Student: The target is a DUF2513 domain-containing protein: MKLNYDCIRDILLTVESLDRIDSSVYLDDYKKYKLLEKYSNDEIQYHSIKLIQEEYVQGLKVSGSDITNAIFMEDLTWKGHELLNDIRSESVFKETKTKVINSIGTVSLSIFQQLAVDIAMKTLGLK

The starting minibinder is: DIYDEAAADLRRNFPELSNEEVLKLVALVQAVREPGYSGYSPDRERTLEKIRRRLSELDPEKAAEFLRKFLGL

Folding the sequences together gives this model.
Amino acid sequence: MKLNYDCIRDILLTVESLDRIDSSVYLDDYKKYKLLEKYSNDEIQYHSIKLIQEEYVQGLKVSGSDITNAIFMEDLTWKGHELLNDIRSESVFKETKTKVINSIGTVSLSIFQQLAVDIAMKTLGLK
Amino acid sequence: DIYDEAAADLRRNFPELSNEEVLKLVALVQAVREPGYSGYSPDRERTLEKIRRRLSELDPEKAAEFLRKFLGL
């Protein structure tokens, strides 16, 4: 599945919005979150697992012989906070997506983040 | 396996817990027993406290038994 940068940003925003220590996003019930309800189950699972594997999101996973894989997202890591902040601006985010789509089509999340930083710096510096 | 047994024990001894809460508690147990299973290793003491606090709110004696049986405490 190709990276969907909108889905990634919406997941990060949803996890950031959890304000209680007992709160988490249970992936099987993700549609209760307004920002996430528009995505398919496959998109949410793919991107959430990717964010956990790359250590942007602190996740919990359990599997037993009778337990379906249950996945919970609990918090943003430091790395996750940095990524979200670099892509939080709607204008920076939209311009970064446009550059990626018009050139390469899809890049890694770390490259996407660096492009967003570069765009934000150019905006501030006015060249 | 041990995680299916933990889930069954939680459902039997803490009937107030929703299915989501049971699954989250078992996931916390697994994170303590198998650090790095999910690719991220949460603080062990913080994770233990989440389990202890939630179960002790419902039944402190059964909470102690659960911790002893599944976490060796």
């Amino acid at each position: 599945m190709k990276l969907n940068y909108d889905c990634i940003r919406d997941i990060l925003l949803t996890v950031e919005s959890l304000d209680r220590i007992d709160s988490s996003v249970y992936l099987d019930d993700y549609k209760k979150y307004k920002l996430l309800e528009k995505y398919s189950n496959d998109e949410i699972q793919y991107h959430s697992i990717k964010l956990i594997q790359e250590e942007y999101v602190q996740g919990l996973k359990v599997s037993g012989s009778d337990i379906t894989n249950a996945i919970f997202m609990e918090d943003l890591t430091w790395k996750g906070h940095e990524l979200l902040n670099d892509i939080r601006s709607e204008s920076v985010f939209k311009e970064t997506k446009t550059k990626v789509i018009n050139s390469i089509g899809t890049v890694s999340l770390s490259i996407f983040q660096q492009l967003a930083v570069d765009i934000a710096m150019k905006t501030l510096g006015l060249k | 396996d041990i995680y299916d047994e933990a889930a069954a024990d939680l459902r039997r001894n803490f009937p107030e817990l929703s299915n989501e809460e049971v699954l989250k508690l078992v996931a916390l147990v697994q994170a303590v027993r198998e650090p790095g299973y999910s690719g991220y290793s949460p603080d062990r003491e913080r994770t233990l406290e989440k389990i202890r606090r939630r179960l002790s709110e419902l039944d402190p004696e059964k909470a102690a038994e659960f911790l002893r049986k599944f976490l060796g405490l």

Tutor: All structures and binding outcomes here are predictions from modelled interfaces, not measurements.

Student: What happens with L23V and Y40I in the binder?

Tutor: Predicted affinity decreases. Binder L23, in helix 2, rests against target A70 and F72, while loop residue Y40 meets target Q58. The variant cannot be placed reliably, so its contacts are unknown. Valine may be too short, but either change could be responsible.

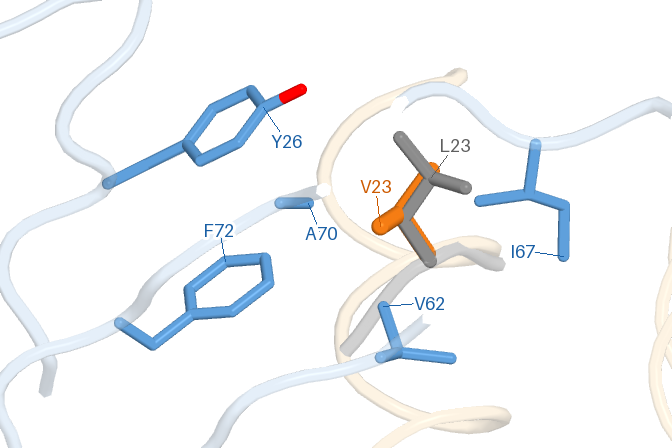
L23V beside target Y26, V62, I67, A70 and F72, with the old side chain gray, the new one orange and target residues blue. Here and below, any dashes link polar atoms that lie close in one sampled model; the description keeps to bonds found in a majority of the models.

Student: How about A27F with R53V?

Tutor: The pair is predicted to be harmful. Binder A27, in helix 2, fits against target V62 and F72, whereas R53 in helix 3 has no lasting partner. The new arrangement is uncertain; phenylalanine may crowd a space suited to a methyl group.

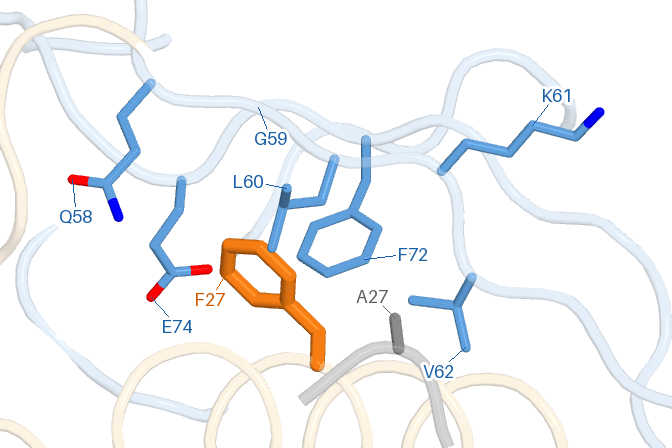
A27F with target Q58 through V62, F72 and E74.

Student: And D4L with K24V?

Tutor: That is a predicted loss. Binder D4, in helix 1, hydrogen-bonds to target S65, D66 and I67. Binder K24, in helix 2, hydrogen-bonds to target D22 and S24, lies against F72 and forms a salt bridge with E74. No dependable pose emerges, and neither hydrocarbon side chain could supply those polar bonds.

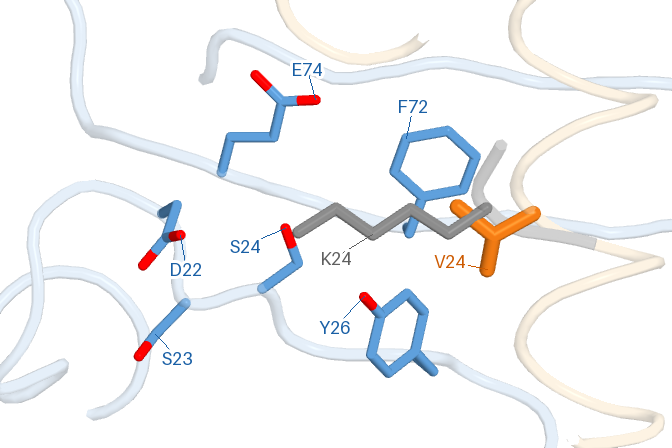
K24V with target D22, S23, S24, Y26, F72 and E74.

Student: What does D4I do alone?

Tutor: It is predicted to diminish binding, and the binder's placement becomes unclear. Aspartate can accept hydrogen bonds from the target's backbone and S65 hydroxyl. Isoleucine's side chain cannot, which suggests this spot needs a polar group.

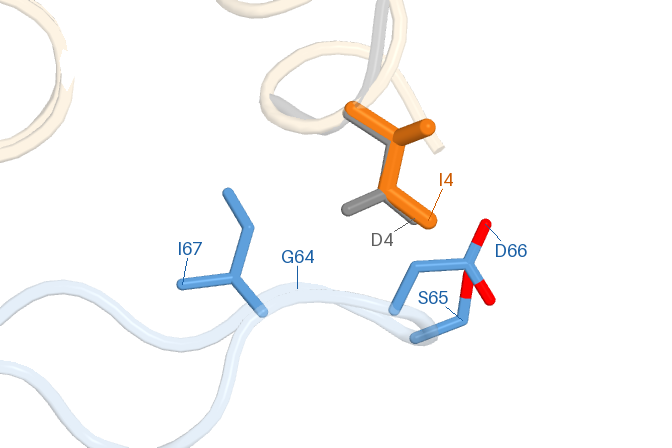
D4I laid onto the earlier design's pose, with target G64 through I67.

Student: What about D1E and E20F?

Tutor: This variant is expected to be a weaker binder. The binder's terminal D1 touches target G64 and hydrogen-bonds to the S65 backbone. Binder E20, in helix 2, leans on target Y26 near the like-charged D29. Removing that charge could ease repulsion, but without a trustworthy pose, the loss stays unexplained.

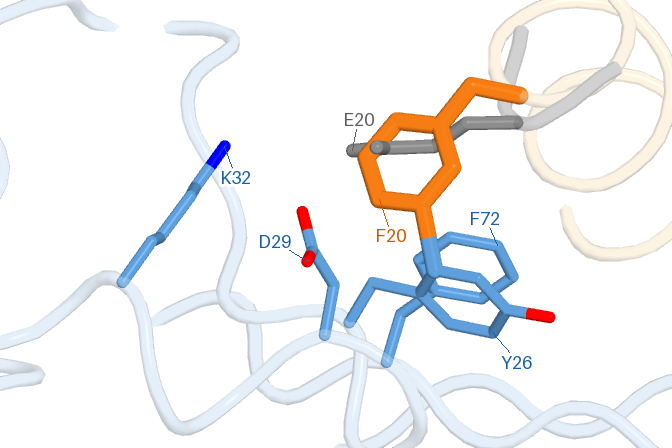
E20F with target Y26, D29, K32 and F72.

Student: And K24V with G39N?

Tutor: Predicted affinity falls, and the new contacts are unresolved. Valine cannot reproduce lysine's polar bonds. Binder G39 only grazes target E55, though its loop may need glycine's flexibility, so both changes could contribute.

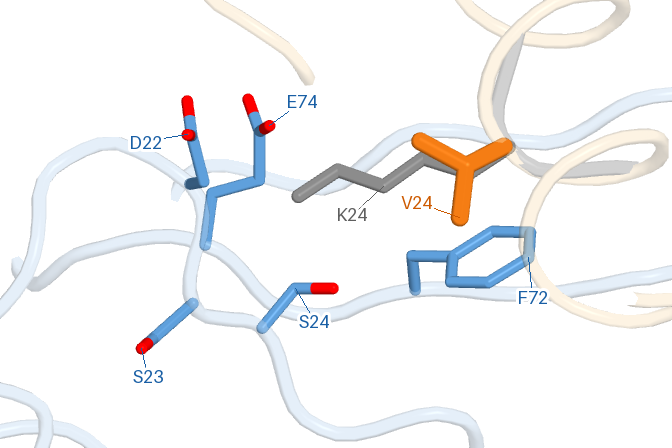
K24V laid onto the earlier design's pose, with target D22, S23, S24, F72 and E74.

Student: How does P42S fare?

Tutor: It is predicted to be harmless, with no clear gain. Neither residue at this loop position holds a target contact. Binder Y40 picks up target L60, while binder D4 loses some backbone bonds and binder A27 leaves target F72. The start remains the running best.

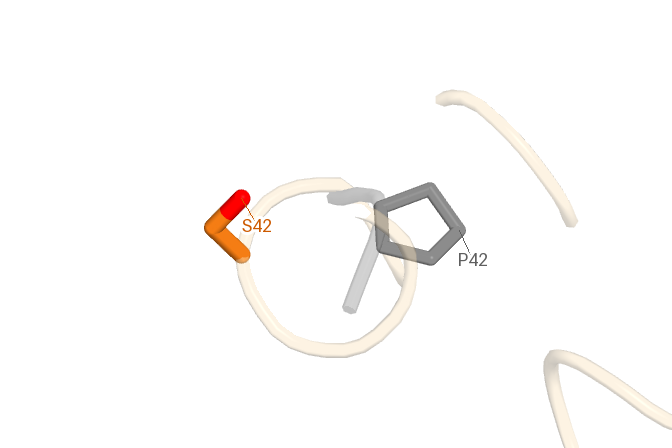
P42S, with the old binder laid onto the new pose and no target residue close enough to draw.

Student: What of A27I with R53Y?

Tutor: Together they are predicted to diminish binding. The pose is doubtful, but branched isoleucine may not fit where alanine meets target V62 and F72. Both larger replacements for binder A27 come with a change at 53, so crowding remains an inference.

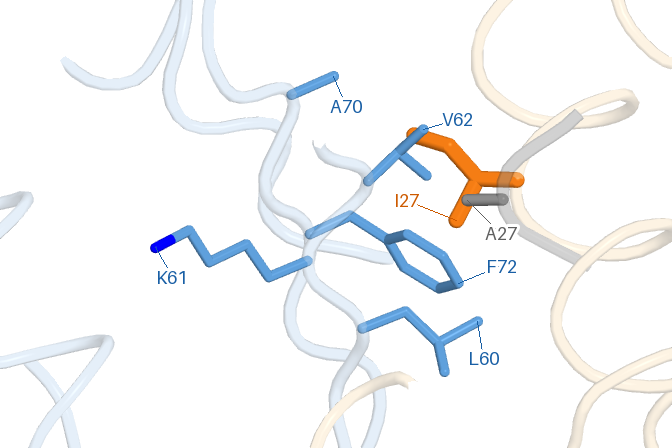
A27I with target L60, K61, V62, A70 and F72.

Student: And K24L with S38G?

Tutor: The result is a predicted loss, with no reliable geometry. Binder loop residue S38 only brushes target I52 and G59. Leucine might still cover target F72, but giving up lysine's hydrogen bonds and charge is a plausible cost.

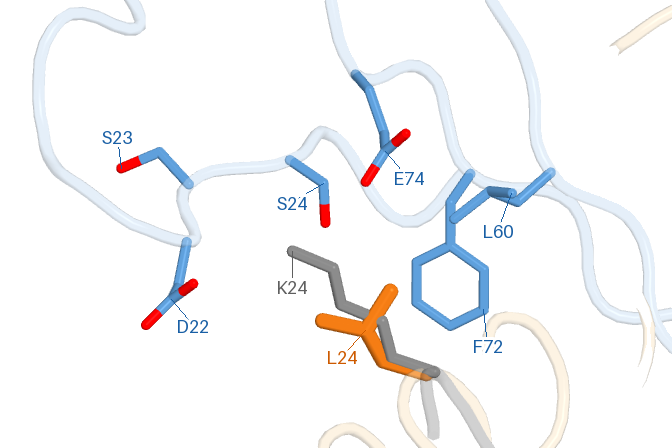
K24L with target D22, S23, S24, L60, F72 and E74.

Student: What does Y37D do?

Tutor: Predicted affinity increases greatly, making this the running best. Binder loop residue Y37 lies against target K61 and hydrogen-bonds to S63, whereas D37 has no stable contact. Its neighbours engage instead: binder S38 hydrogen-bonds to target E55, and the binder's G39 backbone bonds to target Q58 and the G59 backbone. Binder Y40 leaves target Q58. The change probably lets the loop settle differently along the target's strand.

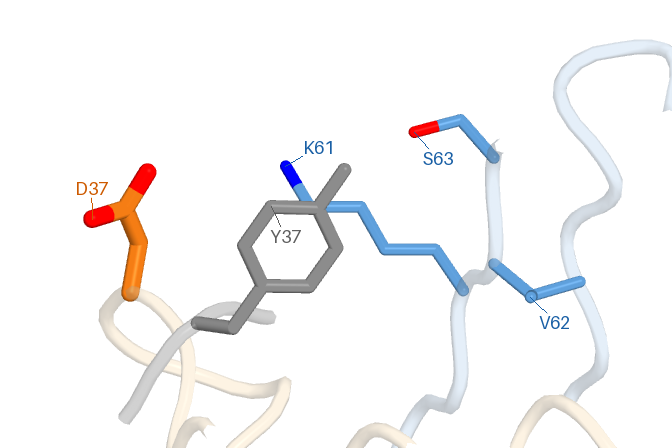
Y37D with target K61, V62 and S63.

Student: On that background, what about S38G and Y40F?

Tutor: They give a predicted gain, and both join the running best. Binder position 38 gives up its hydrogen bond to target E55. Binder F40 keeps tyrosine's contacts with target I52, G59, L60 and K61 and adds I71. Binder G39 gains a backbone bond to target I52, and binder L23 reaches target I67. Shedding tyrosine's hydroxyl may suit this largely nonpolar patch, and glycine may ease the turn, but their effects are not separated.

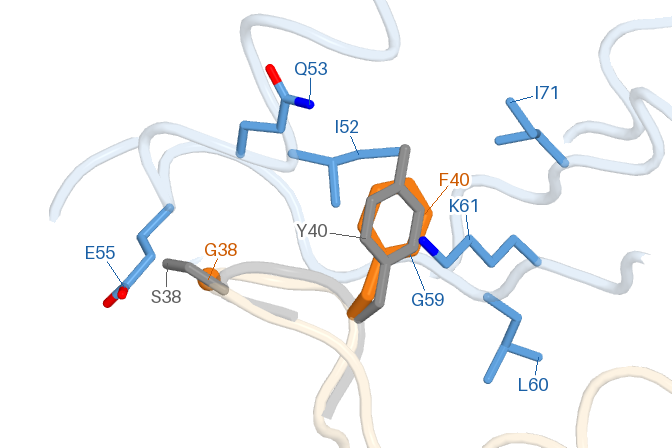
Y40F and S38G with target I52, Q53, E55, G59, L60, K61 and I71.

Student: How about E20D with F40V?

Tutor: This is expected to be a much weaker binder, and its position on the target is uncertain. Valine probably cannot fill phenylalanine's space among target I52, L60 and I71. The shorter aspartate may also fall short of target Y26.

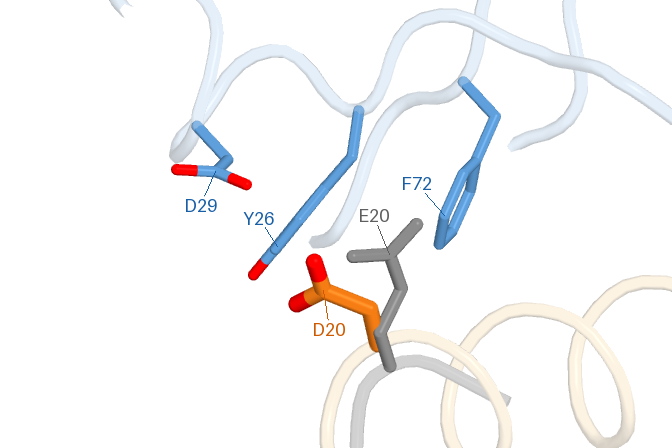
E20D with target Y26, D29 and F72.

Student: And T47N?

Tutor: It is predicted to be harmful. Binder T47, in helix 3, has no consistent target partner, and asparagine just skims target L60. Binder L23 trades target I67 for A70. These small shifts do not explain the result.

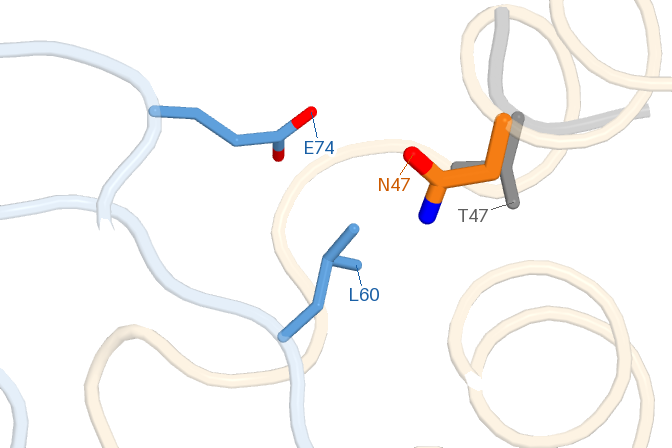
T47N with target L60 and E74.

Student: What happens with F40Y and R46D?

Tutor: Predicted affinity decreases sharply. The binder's ring leaves the nonpolar patch for target Q58, and binder G39 loses its bonds to target I52, Q58 and G59. Binder position 46, in helix 3, loses a faint contact with target I21. The hydroxyl may be costly to bury, yet tyrosine occupies that patch in the Y37D variant, so the new negative charge may also matter.

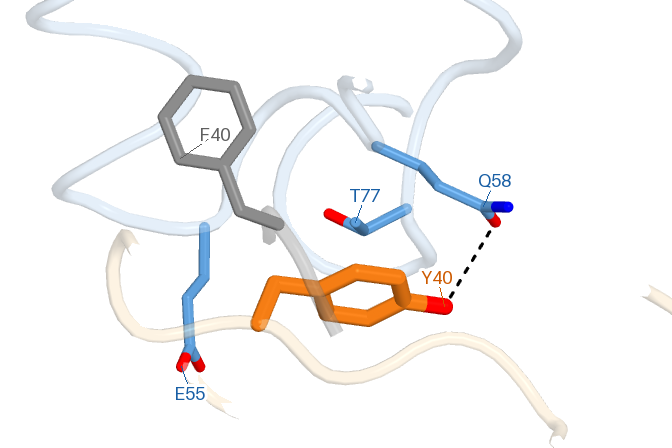
F40Y, with the old binder laid onto the new pose, beside target E55, Q58 and T77.

Student: What about R46I with K50R?

Tutor: The pair is predicted to boost binding and is carried forward. In helix 3, binder I46 makes no lasting contact, and R50 keeps lysine's salt bridge to target E74. Binder K24 gains a hydrogen bond to target S23, binder L23 regains target A70, and binder D4 leaves target G64 and the like-charged D66 to bond with T68. The benefit may come from this resettling, though neither change can be credited alone.

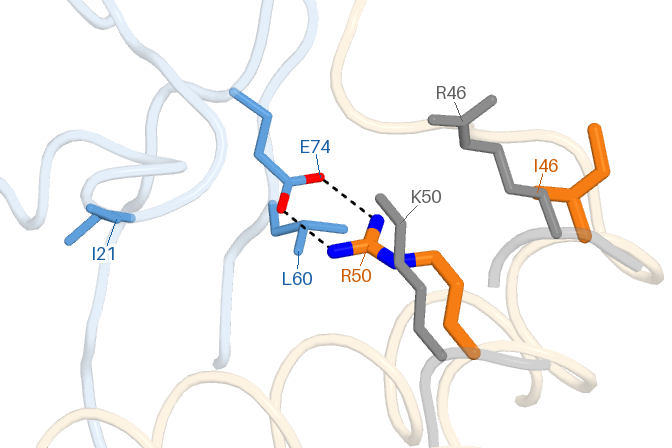
K50R and R46I with target I21, L60 and E74.

Student: And K24R with Q30R?

Tutor: Predicted affinity is about unchanged, so the running best stays. Binder R24 retains target S24 and F72 but loses S23. In helix 2, binder R30 keeps glutamine's contact with target V62, drops its bond to the S63 backbone and meets the like-charged K61. Binder D4 shifts back toward target D66, and binder G39 loses its bond to target I52. The exchanges may roughly cancel.

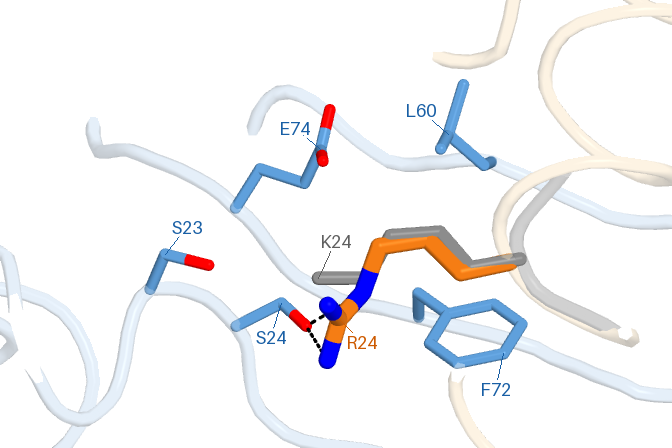
K24R with target S23, S24, L60, F72 and E74.

Student: Which design is best overall?

Tutor: The one carrying Y37D, S38G, Y40F, R46I and K50R. It has a confidently modelled interface and is expected to be a far stronger binder than the start: DIYDEAAADLRRNFPELSNEEVLKLVALVQAVREPGDGGFSPDREITLERIRRRLSELDPEKAAEFLRKFLGL

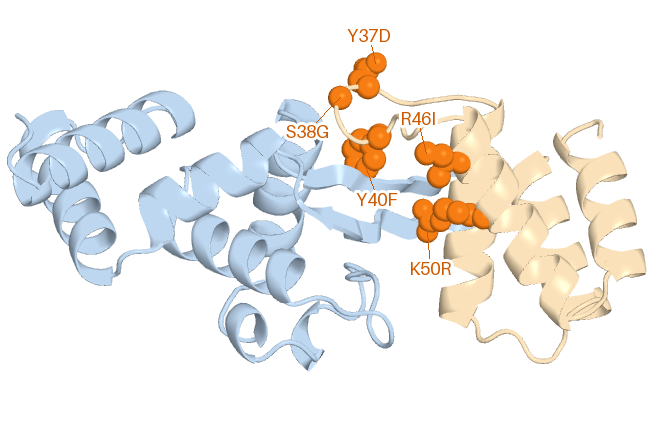
The whole final complex, with the target pale blue, the binder pale orange and side chains that differ from the start as orange spheres.

Student: What does this target want from a binder?

Tutor: The predictions favor a binder loop whose G39 backbone bonds to target I52 and G59, with phenylalanine at 40 against target I52, L60 and I71. Aspartate in place of tyrosine at binder 37 is the clearest single predicted gain, apparently an indirect one.

Along helix 2, they favor leucine at 23 and a small alanine at 27 against target F72, with a long, positive hydrogen-bond donor at 24. Binder V26 and Q30 cover target V62. Aspartate at binder 4 serves target S65 and T68, and a positive residue at binder 50 pairs with target E74.

They argue against hydrophobic residues at binder 4 or 24, bulk at 27, small branched residues at 40, asparagine at 47 and possibly aspartate at 46. Only the warnings at 4 and 47 rest on single changes; the others are inferred from pairs.